Antibody Fv variants against Escherichia coli SgcB

The Fv covered a surface formed by a glycine-containing loop, the helix that follows it, a neighboring strand and a second helical patch to one side. The target was SgcB, a putative phosphotransferase enzyme IIB component from Escherichia coli.

Target sequence: MKKILVACGTGMSTSTMIAHKLQEFLTEQGISATTAQCCLNEIPLNCNGMDLIVTSMRTNSDYGIPTLNGAALLTGINDDALKQQIKALLTQ

Starting Fv: VH: QVQLVQSGAEVKKPGSSVKVSCKASGYTSTNYSDHWVRQAPGQGLEWMGIIIVRLGITYYNQRFKGRVTITADESTSTAYMELSSLRSEDTAVYYCARWDDDDADTQYWGQGTLVTVSS VL: DIVMTQTPLSLSVTPGQPASISCRSSQSLQLIPGTNSLHWYLQKPGQSPQLLIYKASNRASGVPDRFSGSGSGTDFTLKISRVEAEDVGVYYCMQAKELPLTFGQGTKLEIK

Here is the predicted structure of the unmutated complex.
């Protein structure tokens, strides 16, 4: 079971939307995963044990775990590359 | 001082549509979500859907079976909720609410719009 | 959908006495350890809902310290240490962990 940490500014409605879109995509691909949600500043204390971090905005921090900007997934614009990265990272 | 001002009360016939507006003033951030919530007379709150205007994305509660459409006009700072194929059960006060994505304790609510659906 | 169940649905409280409202969810509301997407609202008579408590235990700005929230997972409690006349209204819990967002049925608080 893969574990994904979804992060946005407040950890409220935007991260819920990203988590929802991610789960829809993963269900379509037959990938089993769970999501957790937090604020961006909470990532360092909560990223241990996660397989992927998805953020609502760009970050330059290195958490030692694959980290993707999930905005394209939300907009649907140019999201094919992002979806393939997610699939590759979660099926290794 | 942020205000969300909604359009006035409406009386509608079954089968028609209603479009409620929600204009924000005094709010300058672009990092927010707008939610729509309704309340039938004497009853609780029911969440209808969300728009994140910056990203152009929406989600609608499936209880409404595709009858809800939420849009926004950034140039006028106005959000809209349209409910189609109205039934008497849709008689309610409709609220818009704005949740700030940078400050978790900051929410603004409109005054509510009574929509009455009568045969 | 996550179902939110409040108890009691109605309560009458003598001014100055404590009040306690329970909210139970059909699934865990935990986002990360120590953080739960459970929020409390008050709707005073004739008014729009207003946020009281966010993420289970954090008071919103301007909310008196006689209001407190606690709980985690599936069981949450709102407490009012000393009820005042201005506290009259309907209290709702709400989850924002999953779409659709869902409210409890509401708890009507009256002064008696």
């Amino acid at each position: 079971m893969k574990k994904i940490l979804v992060a946005c500014g407040t950890g409220m409605s935007t991260s819920t939307m990203i988590a929802h879109k991610l789960q829809e995509f993963l269900t379509e691909q037959g990938i089993s995963a769970t999501t957790a949600q937090c604020c961006l500043n909470e990532i360092p204390l909560n990223c241990n044990g996660m397989d992927l971090i998805v953020t609502s905005m760009r970050t330059n921090s290195d958490y030692g775990i694959p980290t993707l900007n999930g905005a394209a997934l939300l907009t649907g614009i140019n999201d094919d590359a992002l979806k393939q990265q997610i699939k590759a990272l979660l099926t290794q | 001082q942020v205000q969300l001002v909604q359009s006035g009360a409406e009386v509608k016939k079954p089968g028609s549509s209603v479009k409620v507006s929600c204009k924000a003033s005094g709010y300058t951030s672009t990092n927010y979500s707008d939610h729509w919530v309704r309340q039938a007379p004497g009853q609780g709150l029911e969440w209808m859907g969300i728009i994140i205007v910056r990203l152009g994305i929406t989600y609608y509660n499936q209880r409404f079976k595709g009858r809800v459409t939420i849009t926004a006009d950034e140039s006028t700072s106005t959000a809209y909720m349209e409910l189609s194929s109205l039934r008497s059960e849709d008689t309610a006060v409709y609220y818009c609410a704005r949740w700030d994505d940078d400050d978790a304790d900051t929410q603004y609510w409109g005054q509510g719009t009574l929509v009455t659906v009568s045969s | 959908d996550i179902v939110m169940t409040q108890t009691p649905l109605s309560l009458s409280v003598t001014p100055g006495q404590p009040a306690s409202i329970s909210c139970r969810s059909s699934q865990s509301l935990q986002l990360i350890p120590g953080t739960n997407s459970l929020h409390w609202y008050l709707q005073k008579p004739g008014q729009s809902p207003q946020l009281l408590i966010y993420k289970a235990s954090n008071r919103a700005s301007g909310v008196p310290d006689r209001f407190s929230g606690s709980g985690s997972g599936t069981d949450f409690t709102l407490k009012i240490s000393r009820v005042e006349a201005e506290d009259v209204g309907v209290y709702y819990c709400m989850q924002a962990k999953e779409l659709p967002l869902t409210f409890g049925q509401g708890t009507k608080l009256e002064i008696k």

All structures were predicted, and every binding outcome was computed from their interfaces rather than measured. Binder residues carry the prefix H: (heavy chain) or L: (light chain), and target residues have none. Numbering runs sequentially along each chain, without an antibody numbering scheme.

In the starting model, CDR-H3 met the target from Thr10 to Thr14, where the loop enters the helix. CDR-H2 covered Met17, His20, Leu74 and Thr75. CDR-L1 lay along the strand at Gln37 and Cys38, while CDR-L3 reached Thr16, Met17 and His20. Each step was made from, and compared with, the best design up to that point, called the parent.

Step 1. H:I52Q + H:D101T was predicted to bind worse. H:Ile52 had rested against Thr14 and Met17, which glutamine only grazed. H:Thr101 kept a backbone hydrogen bond to Thr10 but lost the aspartate's bonds to Ser13 and Thr14. H:His35 and H:Asp100 gained contacts, while L:Lys55 left Thr10 and Met12. Either replacement could have been responsible, and the starting design remained the parent.

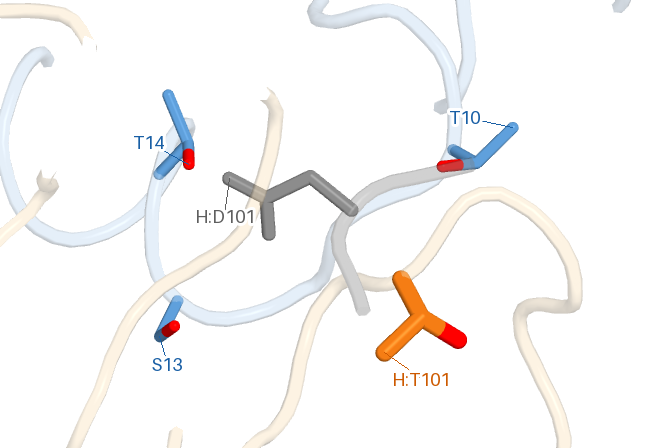
H:D101T beside target Thr10, Ser13 and Thr14, with the old side chain gray, the new one orange and target residues blue. Dashes in these pictures mark polar contacts in a single prediction; the text counts only contacts that most of the models share.

Step 2. H:I52L + H:I57S was expected to enhance affinity. Leucine at H:52 kept Met17 and exchanged Thr14 for Leu74. Serine at H:57 gave up the isoleucine's contacts with Met17 and Thr75, but stayed against Leu74 and hydrogen-bonded to its backbone. The pair may have suited a patch where nonpolar side chains adjoin accessible backbone, although their contributions were not separated. Both were carried forward.

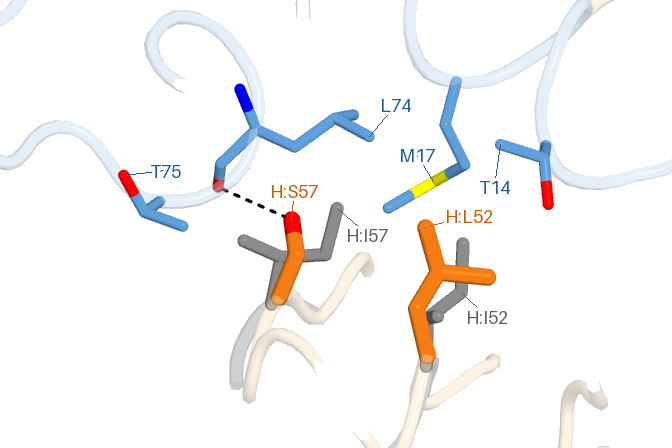
H:I52L + H:I57S with target Thr14, Met17, Leu74 and Thr75.

Step 3. H:S57A + H:D103S was predicted to be neutral. H:Ala57 still touched Leu74 but lacked the hydroxyl to bond with its backbone, and H:Tyr59 lost Met17. Position H:103 only brushed Thr10 in either form. The serine's hydrogen bond therefore seemed dispensable, at least in this pairing. The parent was kept.

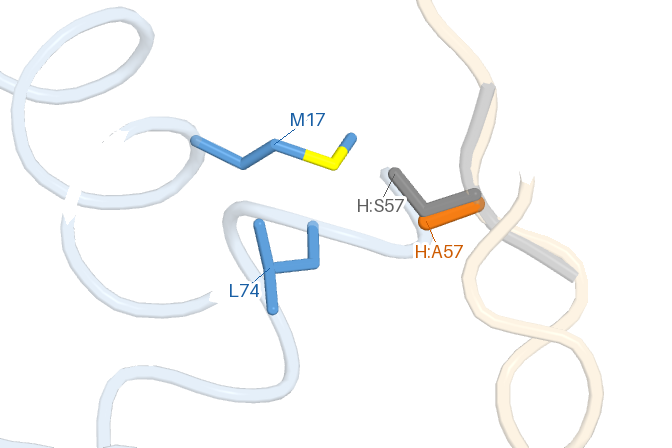
H:S57A near target Met17 and Leu74.

Step 4. H:L55F + H:S57M left predicted binding about the same. Phenylalanine retained the leucine's contacts with Leu74 and Thr75 and added Ala71. Methionine reached Met17 and Lys21 as well as Leu74, but gave up the serine's hydrogen bond. A gain at one position may have offset a cost at the other. Neither replacement was retained.

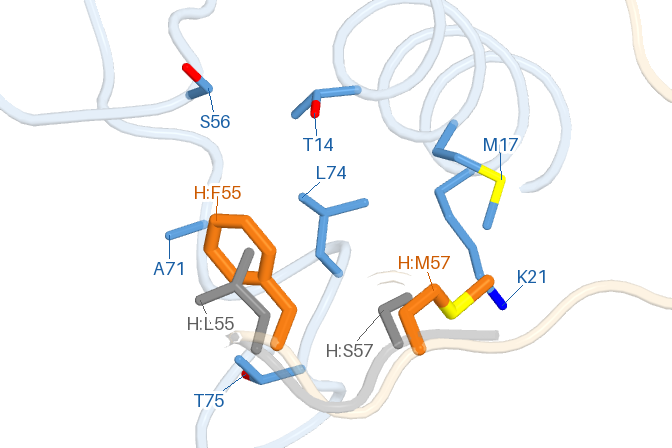
H:L55F + H:S57M among target Met17, Lys21, Ala71, Leu74 and Thr75.

Step 5. H:N31L + L:K97N was computed to be strongly unfavorable. Position H:31 remained at the fringe of Met57, and L:97 kept its backbone hydrogen bond to Gln37. Elsewhere, H:Asp101 gained a backbone hydrogen bond to Thr10. These contacts did not explain so large a drop, and the pair was discarded.

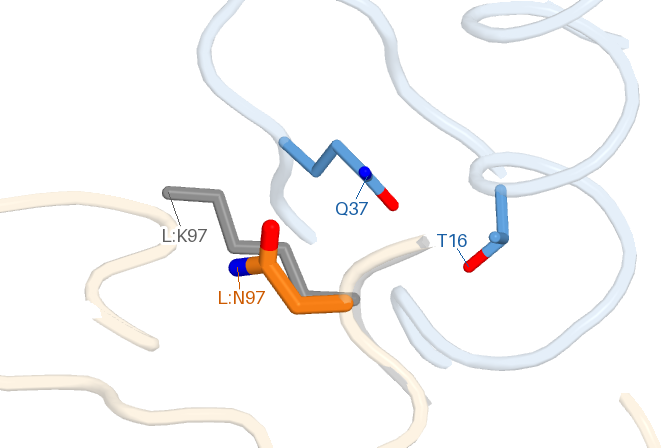
L:K97N with target Thr16 and Gln37.

Step 6. L:I32V + L:T35S was expected to have little effect on affinity. Valine, though a carbon smaller than isoleucine, preserved the contacts with Cys38 and Asn46, so a shorter branched side chain appeared sufficient there. Neither residue at L:35 engaged the target consistently. The parent stayed in place.

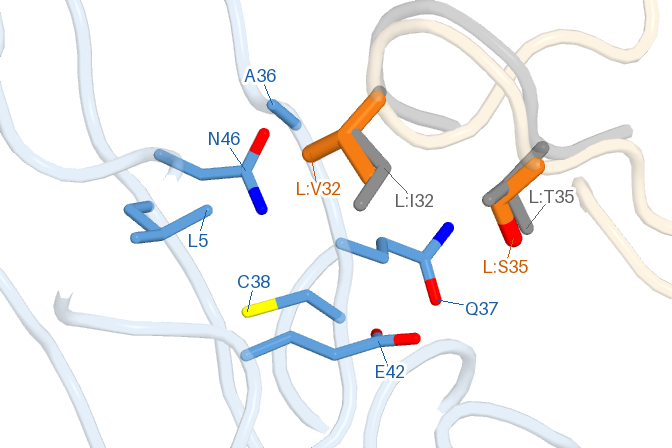
L:I32V + L:T35S shown with target Gln37, Cys38, Glu42 and Asn46.

Step 7. H:S57M alone was predicted to be deleterious and was not kept. Methionine again traded the bond to the Leu74 backbone for contacts with Met17 and Lys21. This time H:Trp99 lost Met12 and L:Leu99 lost Met17. Since alanine had been tolerated without that bond, bulk was the likelier problem. Comparison with step 4 also suggested that H:Phe55 had compensated for the methionine.

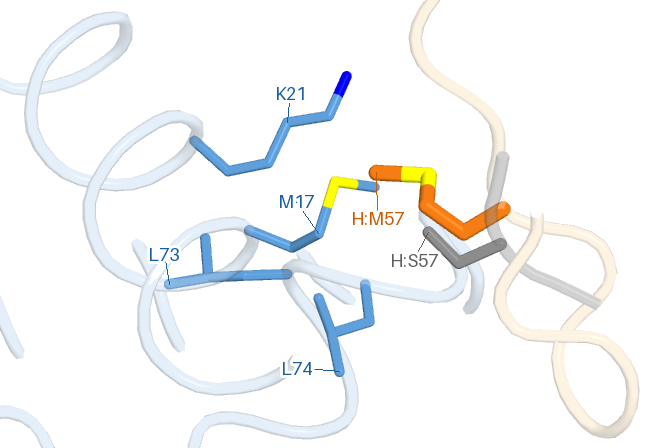
H:S57M beside target Met17, Lys21, Leu73 and Leu74.

Step 8. H:Q107A made no appreciable difference to computed binding. The glutamine had only skimmed Met12, and alanine made no lasting contact. H:His35 gained a hydrogen bond to Ser13 and H:Asp101 added contacts with Cys8 and Thr10, while H:Trp99 lost Met12. The glutamine apparently contributed little, and the parent was unchanged.

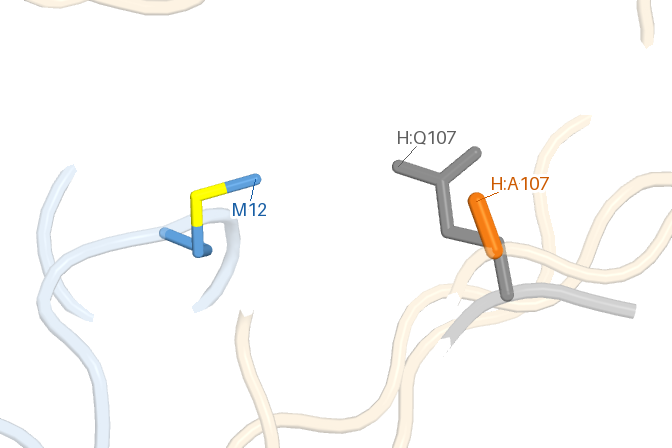
H:Q107A and target Met12.

Step 9. H:S33H + L:I32E was predicted to bind far worse. In the parent, H:Ser33 hydrogen-bonded to Ser13 and L:Ile32 lay against Cys38 and Asn46. The variant could not be placed reliably on the target, so its contacts were uninterpretable. Histidine may have crowded a small polar site, or glutamate may have put charge where a nonpolar group fitted. Both were dropped.

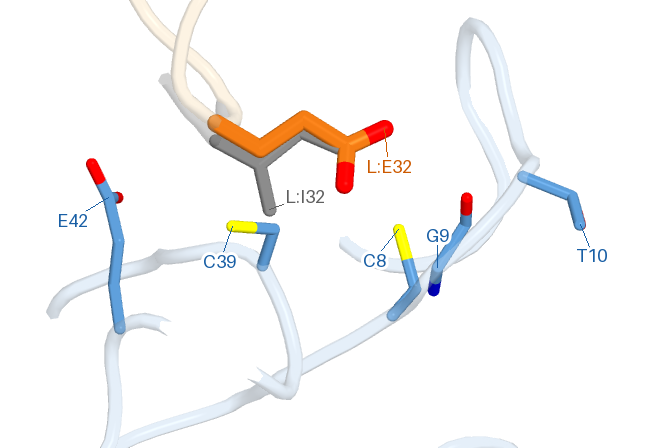
L:I32E with the old binder laid onto the new pose, near target Cys8, Gly9, Thr10, Cys39 and Glu42.

Step 10. H:H35T was expected to reduce affinity slightly. Histidine had made glancing contact with Ser13, whereas threonine had no stable target partner. CDR-H3 gained backbone hydrogen bonds around Thr10 and Gly11, but H:Ala104 and L:Lys55 lost their contacts with Thr10, and H:Tyr59 lost Met17. The histidine, which was kept, may have helped position its neighbors.

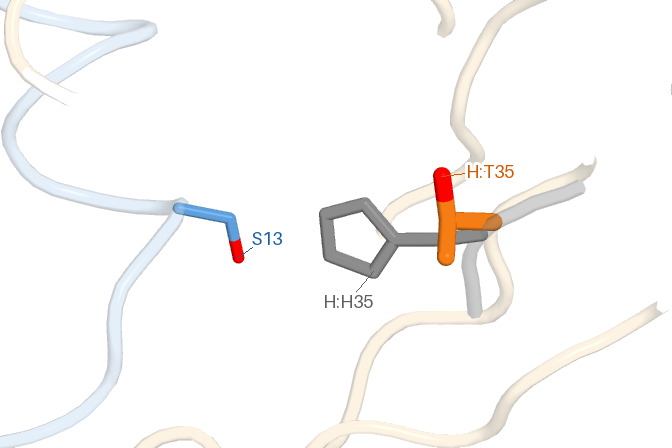
H:H35T and target Ser13.

Step 11. H:T58K + H:Y59H was computed to be neither favorable nor unfavorable. Histidine covered Met17 and His20 as tyrosine had, suggesting that either ring could serve. H:Lys58 stayed on the margin of Met17 and Lys21. At Met12, a contact from H:Ala104 appeared as that from H:Trp99 disappeared. The parent was retained.

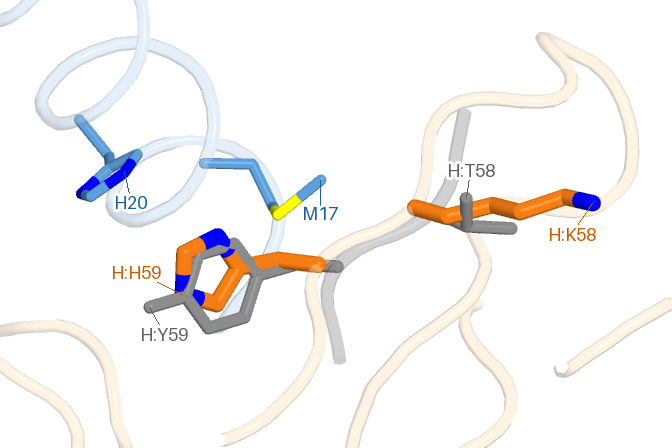
H:T58K + H:Y59H near target Met17 and His20.

Step 12. H:D101E was predicted to be beneficial. Glutamate preserved the aspartate's backbone pairing with Thr10 and its hydrogen bonds to Ser13 and Thr14, and added a bond to the Thr14 backbone. The extra methylene probably brought the carboxylate closer to the start of the helix, where free backbone NH groups suit a negative charge. L:Lys97 lost its bond to Gln37, but the variant still became the parent.

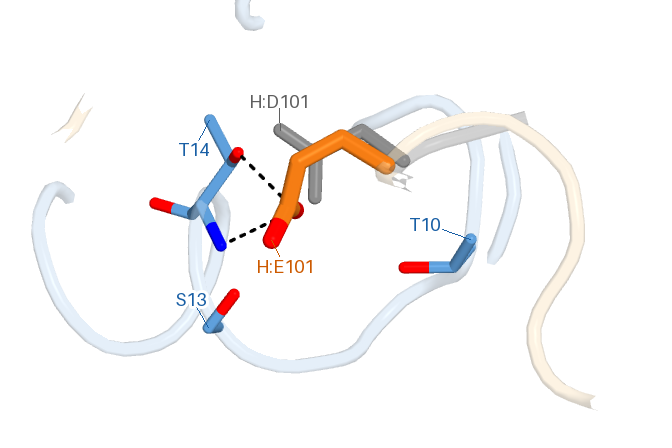
H:D101E beside target Thr10, Ser13 and Thr14.

Step 13. L:I32V + L:E98G was predicted to bind about as well as the parent. Valine held Cys38 and Asn46 but missed Glu42, which isoleucine reached in this background. Position L:98 had only marginal contact with Thr16, with or without a side chain. H:Ser33 lost its bond to Ser13 at no evident net cost. The pair was not adopted.

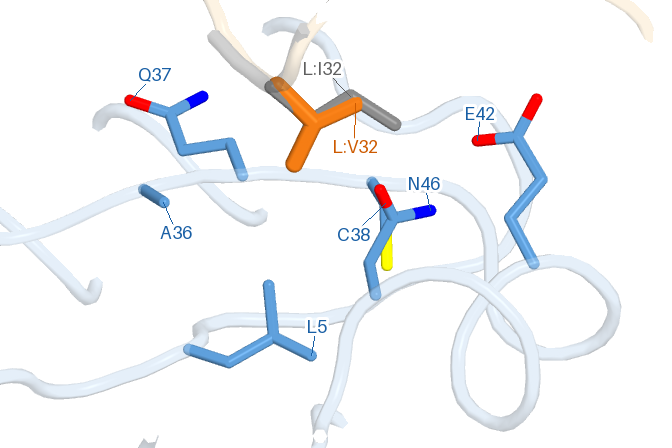
L:I32V with target Cys38, Glu42 and Asn46.

Step 14. L:I32T + L:P33Y was expected to reduce affinity greatly. L:Thr32 left the isoleucine's site at Cys38, Glu42 and Asn46 for Ala36 and the Gln37 backbone. L:Tyr33 pressed against Ala36, Cys38 and Asn46, where proline had scarcely reached Asn46. The Fv shifted: H:Asn31 gained Met57 and Arg58, while H:Ile50 and H:Leu52 lost Met17 and H:Ser33 lost Ser13. Reshaping CDR-L1 thus appeared to disturb the heavy chain's fit as well. Neither replacement was kept.

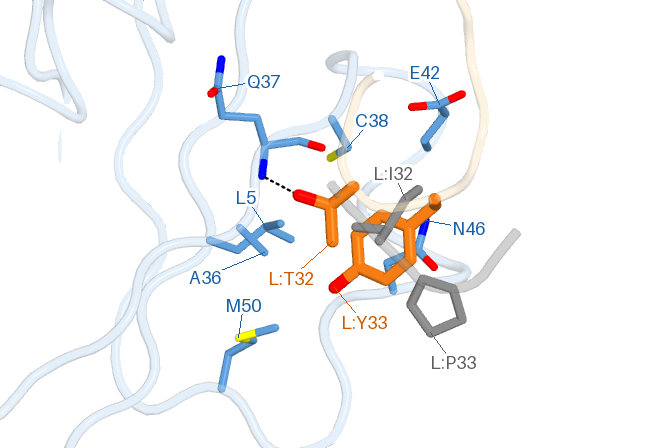
L:I32T + L:P33Y among target Ala36, Gln37, Cys38, Glu42 and Asn46.

Step 15. H:L55Y + L:E98G was computed to be slightly favorable. Tyrosine kept the leucine's contacts with Leu74 and Thr75, reached Ala71 as phenylalanine had, and hydrogen-bonded to the backbone of target Ser56. L:Gly98 remained peripheral to Thr16. The contacts, together with step 13, pointed to tyrosine as the likelier contributor, although it was never tested alone. Both replacements entered the parent.

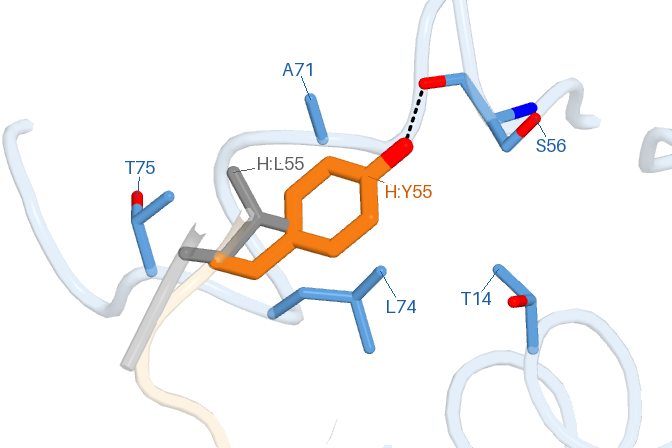
H:L55Y with target Thr14, Ser56, Ala71, Leu74 and Thr75.

Step 16. L:L99W was predicted to be neutral. Tryptophan covered Thr16, Met17 and His20, just as leucine had. H:Ser57 gained Met17 and L:Lys97 made a backbone hydrogen bond to Thr16, but H:Ile50 lost Met17, H:Leu52 lost Leu74 and H:Tyr55 lost Ala71. The large ring seemed mainly to redistribute the packing, and leucine stayed.

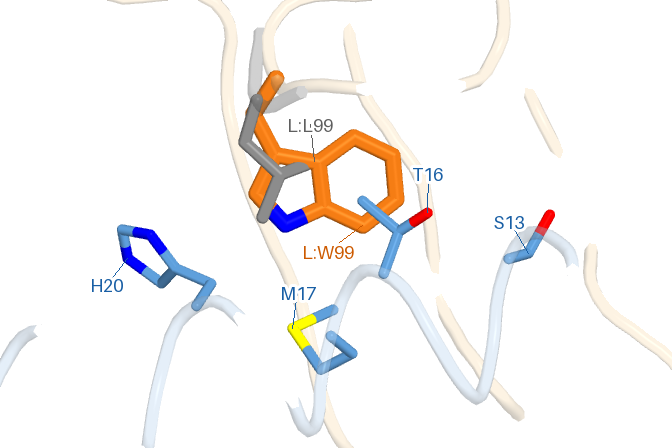
L:L99W beside target Ser13, Thr16, Met17 and His20.

Step 17. With L:I32V + L:G98H, expected affinity was essentially unchanged. Valine again kept Cys38 and Asn46 while losing Glu42. Histidine at L:98 hardly engaged Thr16, like glycine and glutamate before it, which suggested that this side chain mattered little. The parent was kept.

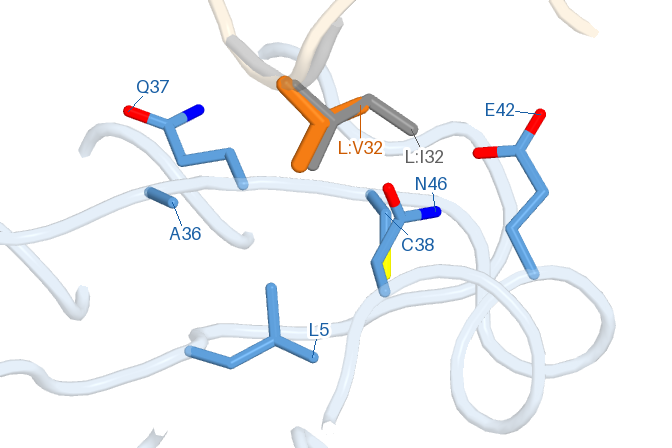
L:I32V near target Gln37, Cys38, Glu42 and Asn46.

The best design overall came from step 15 and carried H:I52L + H:L55Y + H:I57S + H:D101E + L:E98G. It was predicted to bind far better than the starting Fv, and its interface was modelled with confidence.

Final Fv: VH: QVQLVQSGAEVKKPGSSVKVSCKASGYTSTNYSDHWVRQAPGQGLEWMGIILVRYGSTYYNQRFKGRVTITADESTSTAYMELSSLRSEDTAVYYCARWDEDDADTQYWGQGTLVTVSS VL: DIVMTQTPLSLSVTPGQPASISCRSSQSLQLIPGTNSLHWYLQKPGQSPQLLIYKASNRASGVPDRFSGSGSGTDFTLKISRVEAEDVGVYYCMQAKGLPLTFGQGTKLEIK

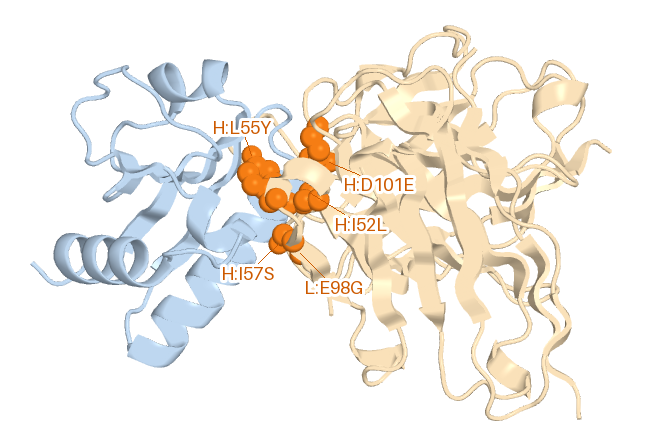
The whole final complex, with the target pale blue, the binder pale orange and side chains that differ from the start as orange spheres.

At the target's loop and helix entrance, the predictions favored an acidic side chain at H:101 bonding to Ser13 and Thr14, with glutamate ahead of aspartate. Small, polar H:Ser33 also met Ser13, and histidine was slightly preferred to threonine at nearby H:35. H:Trp99, L:His39 and L:Lys55 surrounded Met12, although they were never varied.

Across Met17, His20 and Leu74, the models favored nonpolar coverage from H:Ile50, H:Leu52 and L:Leu99, with a ring at H:59 and a small residue, serine or alanine, at H:57. Tyrosine at H:55 appeared to add a little by combining ring packing with a bond to the Ser56 backbone. Along the strand, L:Leu31 paired its backbone with Gln37, and either isoleucine or valine served at L:32. Positions L:98, H:103 and H:107 tolerated the replacements tried.

The predictions argued against methionine alone at H:57 and against H:I52Q + H:D101T. The largest computed penalties came from H:S33H + L:I32E, L:I32T + L:P33Y and the unexplained H:N31L + L:K97N, none of which was traced to a single replacement. Overall, they favored a binder that kept CDR-L1 nonpolar at L:32 with proline beside it, covered Met17 and Leu74 without crowding, and brought a carboxylate to the start of the helix.